# Nanobody interface changes against a Lentimicrobium transposase

## The starting interface

The starting design is a nanobody modelled against a transposase from Lentimicrobium, possibly a single domain of it. All structures and binding effects here are computed rather than measured, and may be mistaken.

Target sequence: MLAPFHFVRFKSSVINGGSLLHPESIEIDETFVTLRKKRGPFSGMKSISIPILNVINVEVSPKATGADILIESFAKRQIEGRGFSPSAARKIERLLREYAPRCR

Starting nanobody: QVQLQESGGGLVQAGGSLRLSCTTSGLTFSLYIMSWFRQAPGEEREFVGAINPSGDLTDYADSVKGRFTISRDNAKNTFYLQMNSLKTEDTAVYYCAALKDTGRYFGKPYDYWGQGTQVTVSS

Backbone model:
Amino acid sequence: MLAPFHFVRFKSSVINGGSLLHPESIEIDETFVTLRKKRGPFSGMKSISIPILNVINVEVSPKATGADILIESFAKRQIEGRGFSPSAARKIERLLREYAPRCR
Amino acid sequence: QVQLQESGGGLVQAGGSLRLSCTTSGLTFSLYIMSWFRQAPGEEREFVGAINPSGDLTDYADSVKGRFTISRDNAKNTFYLQMNSLKTEDTAVYYCAALKDTGRYFGKPYDYWGQGTQVTVSS
């Protein structure tokens, strides 16, 4: 086993303030964090991947229902995830702070 | 006064190569993240790639990964883009940009921009 984890996925939900028509997921593996967002109910996915090594900041913003999360890289590329449960957002934050060597 | 000057643009056939340079003056180059952007007529400016001050981290747009290589020479205050396997969709004005690496720069624009150099890829 080269790493303690190799893939996790978190999904947004309407209960947490997420979009019904444009649901999101955040996936983390040994190399990348990836946001996937559905363009519409009958459309494909749009995605953005940031290498874990490039992550320099992660912020969780609590909302009335759920949480939003911001993941930033050194090159001003970013992932903005909306409508996640507070527990999912905390797990994402913890994983990135542990495995991203330049994340403060 | 800070100046960023791109050079090396020109006309090249598809499948060819070009190397762009961005020569800088008036800044402490080794403190800056350097990035290439490009803009085709009628389109928004598009990120191409970036390199951190020490040169050990790079990032590339998916459309150029494997074909373009970014490098820097801090002794010469110069930032490079090696473009290989060029495609007609790579035709654009290419800009270099500098951002001081303070660790907290999200929400901030790039500090300095070059004037751009035209790259034209013909079929």
């Amino acid at each position: 086993m080269l790493a303690p984890f190799h893939f996790v996925r978190f999904k947004s939900s309407v209960i947490n303030g997420g979009s019904l028509l444009h649901p999101e997921s955040i996936e983390i593996d040994e190399t990348f964090v990836t946001l996937r967002k559905k363009r519409g109910p009958f459309s494909g996915m749009k995605s953005i991947s940031i290498p874990i090594l490039n992550v320099i900041n992660v912020e969780v913003s609590p909302k009335a229902t759920g949480a939003d999360i911001l993941i930033e890289s050194f090159a001003k590329r970013q992932i903005e995830g909306r409508g996640f449960s507070p527990s999912a957002a905390r797990k994402i934050e913890r994983l990135l702070r542990e495995y991203a060597p330049r994340c403060r | 006064q800070v100046q960023l000057q791109e050079s090396g643009g020109g006309l090249v056939q598809a499948g060819g190569s070009l190397r762009l340079s961005c020569t800088t003056s008036g800044l402490t180059f080794s403190l800056y993240i350097m990035s290439w952007f490009r803009q085709a007529p009628g389109e928004e400016r598009e990120f191409v790639g970036a390199i951190n001050p020490s040169g050990d981290l790079t990032d590339y747009a998916d459309s150029v990964k494997g074909r373009f290589t970014i490098s820097r020479d801090n002794a010469k205050n110069t930032f490079y883009l090696q473009m290989n396997s060029l495609k007609t969709e790579d035709t654009a004005v290419y800009y270099c940009a500098a951002l001081k690496d303070t660790g907290r720069y999200f929400g901030k624009p790039y500090d300095y921009w070059g004037q751009g150099t035209q790259v034209t890829v013909s079929s």

Numbering is sequential along each chain, without an antibody scheme. Target Phe74 is surrounded by binder Ile33 from CDR1, Ala50, Asn52, Leu57 and Asp59 from CDR2, and Tyr105 from CDR3. Binder Asp56 and Asp59 form salt bridges with target Arg102 and Arg77, respectively. Framework Phe47 rests against target Ala75 and Arg77, while CDR3 also meets target Ile56, Glu72 and Lys76.

## CDR3 and CDR1

Round 1, Tyr105Ser, gives a large predicted gain over the start. The tyrosine lies against target Ile56, Phe74 and Lys76 and hydrogen-bonds to the Phe74 backbone; serine instead makes a backbone hydrogen bond to Lys76. Binder Phe106 now reaches target Val58, Glu59 and Leu70, which may outweigh the contacts that binder Lys108 and Tyr110 lose with target Lys76. The change is carried forward in the running best.

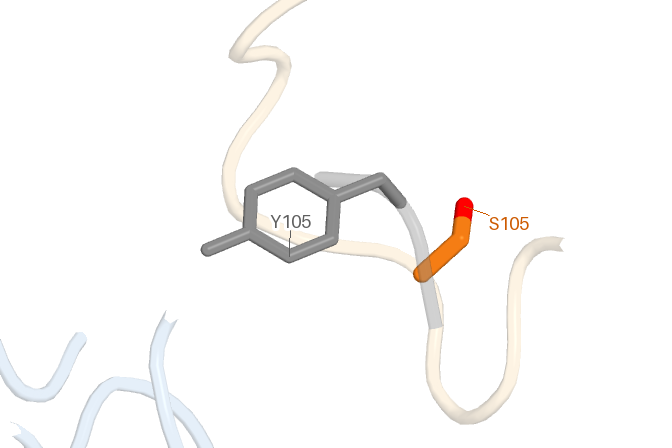
Tyr105Ser, with the old binder laid onto the new pose, the old side chain gray and the new orange; target residues, blue in close-ups, are too distant to appear here. Throughout, dashed lines are the polar contacts of just the one model drawn; some don't hold up in repeat predictions, and the text doesn't count them.

In round 2, Ile33Arg makes predicted affinity fall sharply. Isoleucine touches target Phe74, whereas the arginine variant cannot be placed reliably. A long, charged side chain probably fits poorly beside that ring.

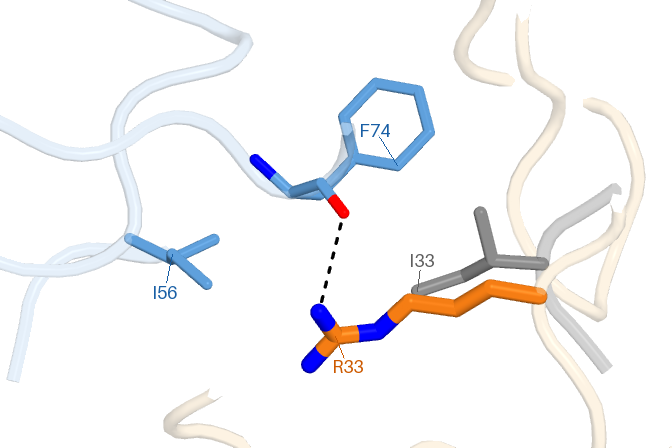
Ile33Arg with target Ile56 and Phe74.

Phe106Ser, in round 3, is a poorer predicted binder. Phenylalanine spans target Asn57, Val58, Glu59, Leu70 and Glu72; serine keeps only Glu72, adding a hydrogen bond, while binder Gly107 loses its backbone bond there. The polar contact apparently cannot replace a ring's broad coverage of these strands.

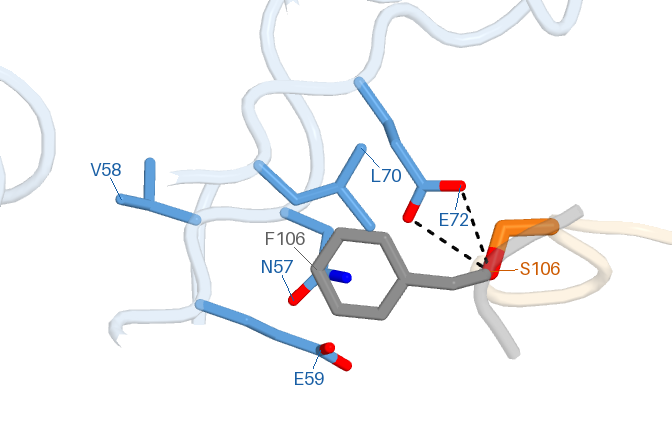
Phe106Ser with target Asn57, Val58, Glu59, Leu70 and Glu72.

## Side chains and backbone in CDR2 and CDR3

Round 4, Leu57Ile, brings a large predicted loss. Both isomers contact target Phe74 and Arg102, but binder Asp56 loses its salt bridge and binder Gly107 its bond to target Glu72. Branching nearer the backbone may shift how the nanobody sits.

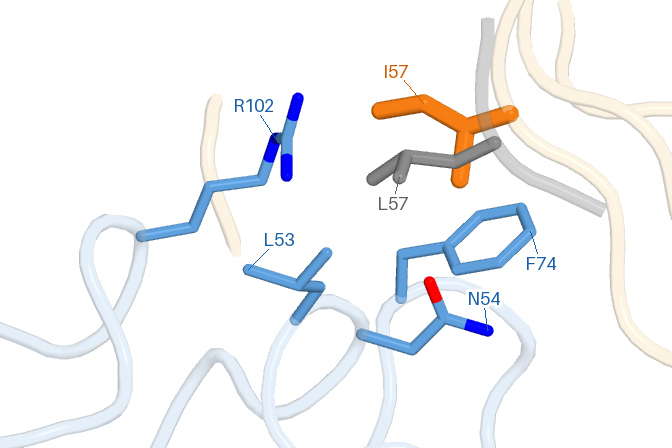
Leu57Ile with target Leu53, Asn54, Phe74 and Arg102.

With Gly107Asn in round 5, predicted affinity decreases. The backbone bond to target Glu72 gives way to a glancing contact with Lys76, and binder Phe106 leaves target Val58, Glu59 and Leu70. Asparagine may favor a loop shape less suited to this surface.

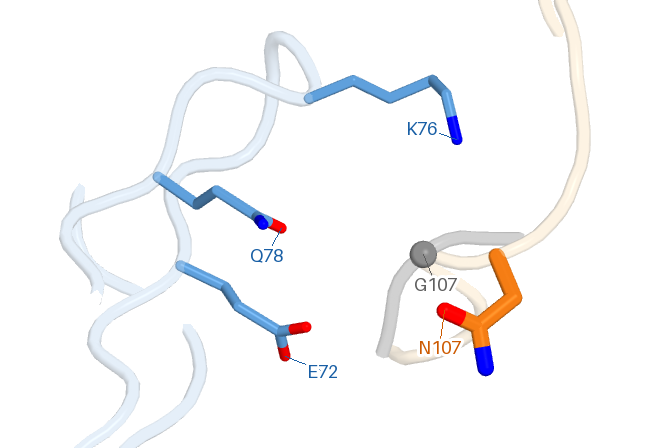
Gly107Asn with target Glu72, Lys76 and Gln78.

Round 6, Thr58Met, leaves predicted affinity essentially unchanged. Either residue bonds to target Asn54 through the backbone, which may explain why the side chain matters little. Threonine stays.

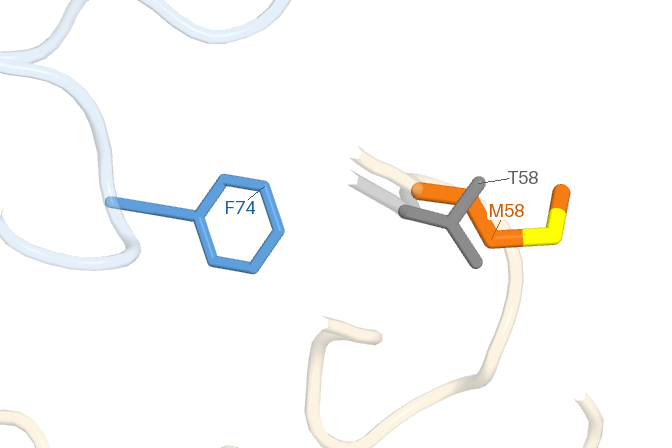
Thr58Met with target Phe74.

The Asn52Asp variant of round 7 is predicted to bind much more weakly. Contact with target Phe74 persists, but the salt bridge from binder Asp56 to target Arg102 disappears. An added negative charge near both the ring and Asp56 is plausibly unfavorable.

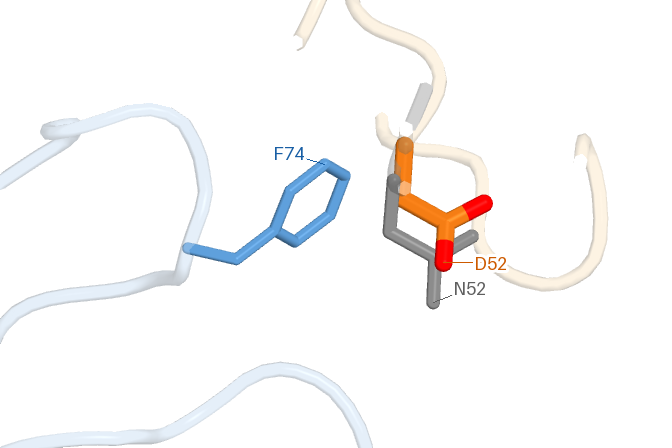
Asn52Asp with target Phe74.

In round 8, Leu57Met produces a large predicted loss. Methionine keeps leucine's contacts with target Phe74 and Arg102 and adds Asn54, so the contacts do not explain the result.

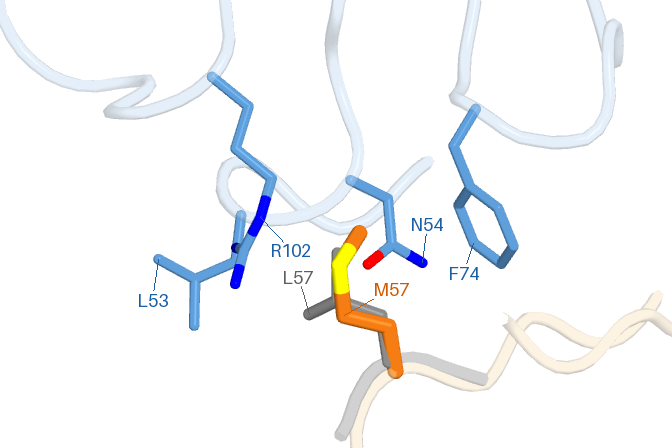
Leu57Met with target Leu53, Asn54, Phe74 and Arg102.

After binder Arg104Val in round 9, predicted affinity holds about level. The arginine lies against the target's own Arg104; valine only grazes that residue and target Asn57. Relief of charge repulsion may offset the lost packing. The change is not kept.

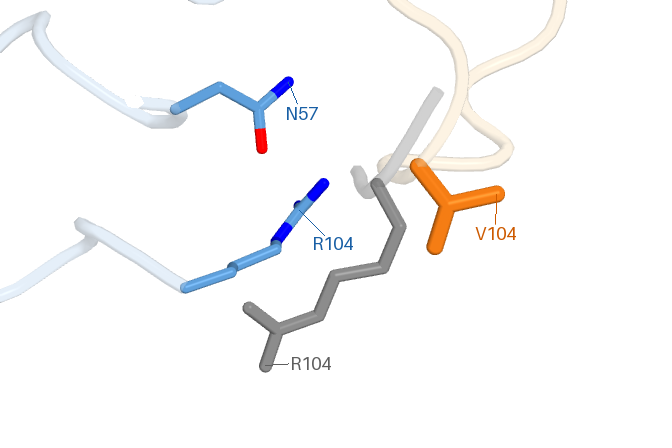
Binder Arg104Val with target Asn57 and Arg104.

Round 10, Ser105Leu, yields a much poorer predicted binder. Leucine trades the backbone bond to target Lys76 for contact with Phe74, and binder Phe106 loses target Asn57, Val58 and Glu59. The hydrophobic contact seems to come at the neighboring ring's expense.

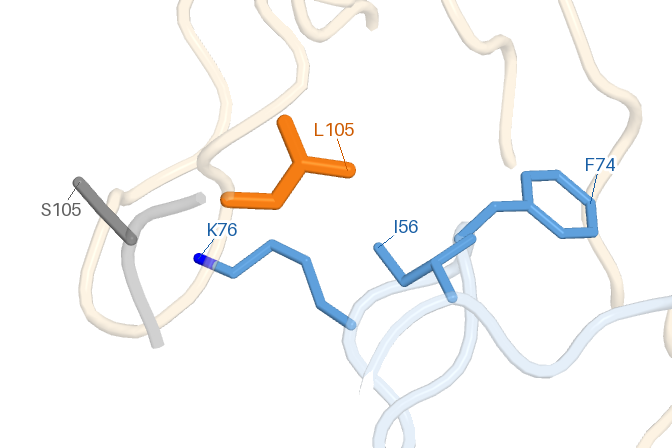
Ser105Leu, with the old binder laid onto the new pose, beside target Ile56, Phe74 and Lys76.

## Around target Phe74, Lys76 and Arg77

In round 11, Asp59Glu makes predicted affinity rise. Glutamate retains aspartate's contact with target Phe74 and salt bridge to Arg77, and adds packing against target Pro51 and Arg77 and hydrogen bonds to Asn54 and Ser73. Its extra methylene likely brings the same charge within reach of more partners. The change joins Tyr105Ser in the running best.

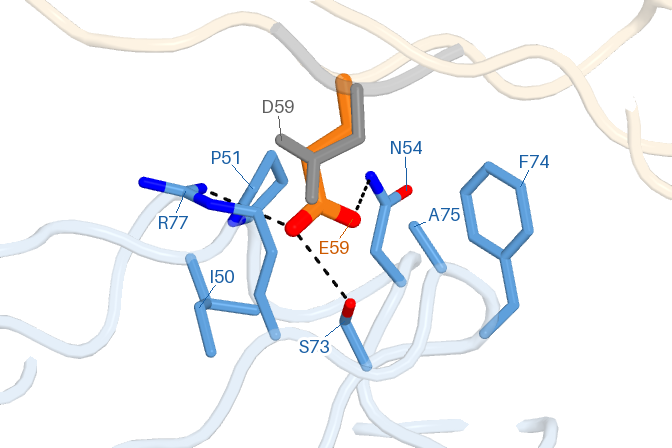
Asp59Glu with target Ile50, Pro51, Asn54, Ser73, Phe74, Ala75 and Arg77.

Round 12, Ser105Asn, gives a predicted loss against this new running best. The backbone bond to target Lys76 survives and binder Glu59 gains target Ala75, but binder Phe106 loses target Val58. A small displacement of CDR3 may be responsible.

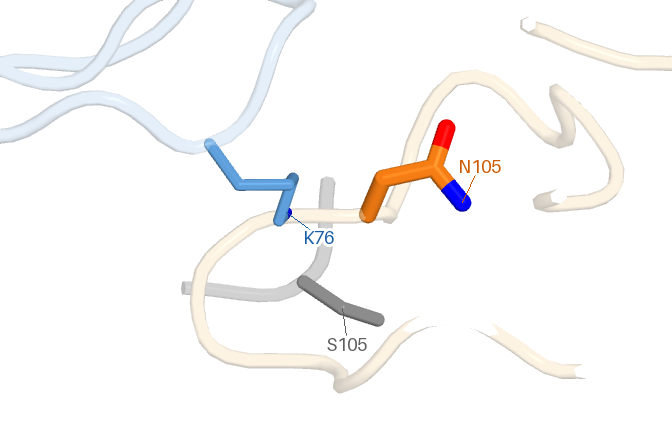
Ser105Asn with target Lys76.

With Asn52Trp in round 13, predicted affinity decreases steeply. Asparagine sits against target Phe74, and no dependable bound arrangement emerges with tryptophan. Its indole is probably too bulky for the space.

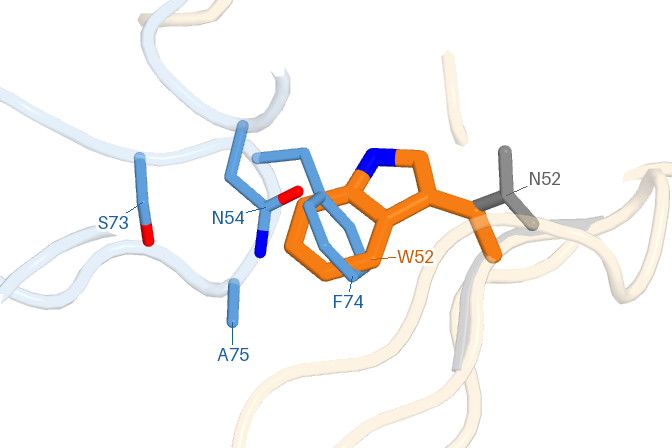
Asn52Trp, with the variant laid onto the earlier design's pose, beside target Asn54, Ser73, Phe74 and Ala75.

Ala50Val, in round 14, is predicted to bind far more weakly. Alanine's methyl group meets target Phe74, while the valine variant's placement is uncertain. Even a modest hydrophobic enlargement may crowd the ring.

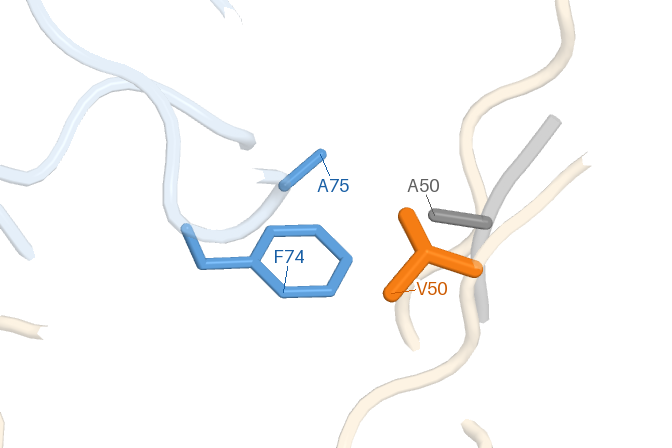
Ala50Val with target Phe74 and Ala75.

Round 15 repeats Leu57Met, and predicted affinity stays about the same. Methionine again adds target Asn54 to Phe74 and Arg102. Only Asp59Glu separates this variant from that of round 8, suggesting that tolerance here depends on binder position 59. Leucine is retained.

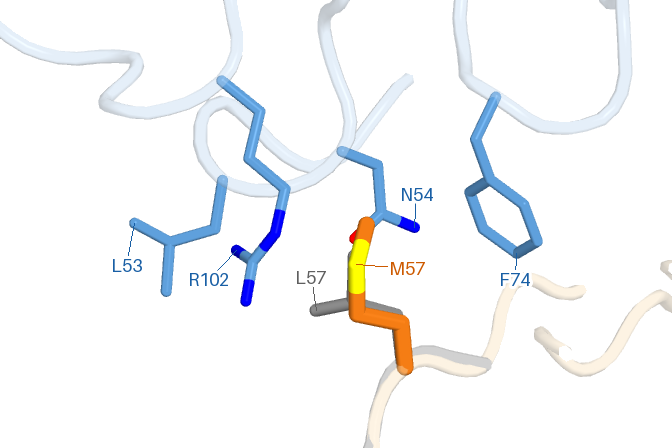
Leu57Met with target Leu53, Asn54, Phe74 and Arg102.

## CDR3 along the target strands

Round 16, Ser105Phe, is a comparable predicted binder and is not carried forward. Phenylalanine preserves the backbone bond to target Lys76, and binder Phe106 keeps its contacts. Size alone therefore cannot explain position 105: the less favorable tyrosine, leucine and asparagine instead share reduced Phe106 packing.

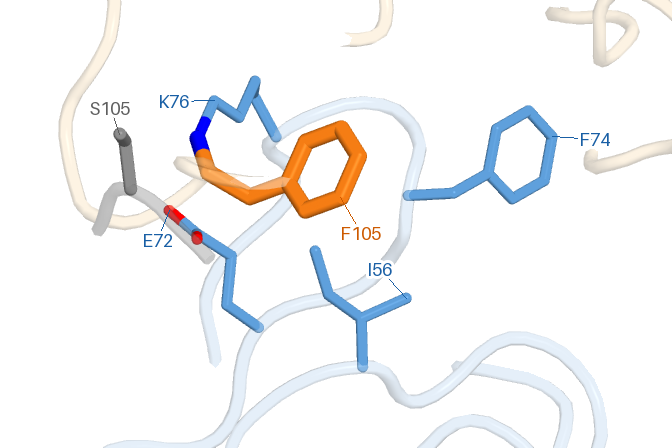
Ser105Phe with target Ile56, Glu72, Phe74 and Lys76.

In round 17, Gly107Tyr brings no clear predicted gain or loss. Unlike asparagine, tyrosine keeps the backbone bond to target Glu72. Its new contacts with target Leu70 and Gln78 may balance binder Phe106's loss of target Val58. Glycine stays.

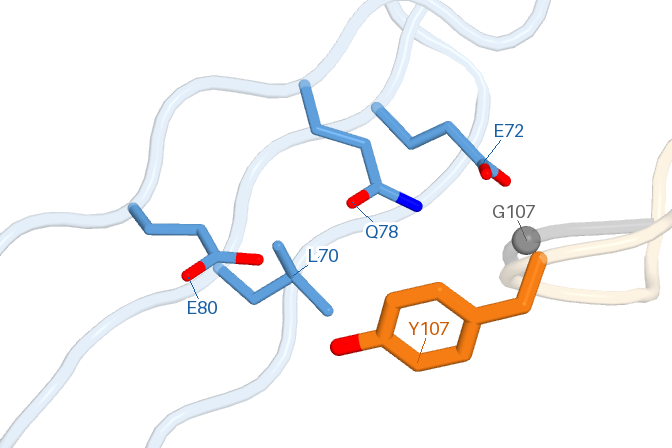
Gly107Tyr with target Leu70, Glu72, Gln78 and Glu80.

## The whole interface

The overall best design carries Tyr105Ser and Asp59Glu. It is predicted to bind much more tightly than the start, with moderate confidence in the modelled interface.

Final nanobody: QVQLQESGGGLVQAGGSLRLSCTTSGLTFSLYIMSWFRQAPGEEREFVGAINPSGDLTEYADSVKGRFTISRDNAKNTFYLQMNSLKTEDTAVYYCAALKDTGRSFGKPYDYWGQGTQVTVSS

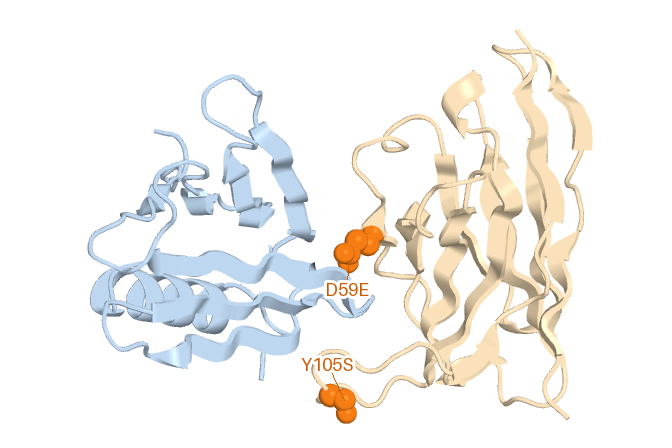
The final complex, with the target pale blue, the binder pale orange and the Tyr105Ser and Asp59Glu side chains as orange spheres.

The predictions favor a close fit around target Phe74, with hydrophobic Ile33, small Ala50, neutral Asn52 and Leu57 on the binder. They also favor acidic residues facing the target's arginines: binder Asp56 for Arg102, and the longer glutamate at binder position 59 for Arg77 and nearby polar groups.

In CDR3, they favor an aromatic Phe106 spread across the target strands, flanked by residues that preserve backbone bonds to target Lys76 and Glu72. Serine or phenylalanine serves at binder position 105, and glycine or tyrosine at 107. The predictions disfavor added bulk or charge at binder positions 33, 50 and 52, isoleucine at 57, and changes that remove much of Phe106's packing.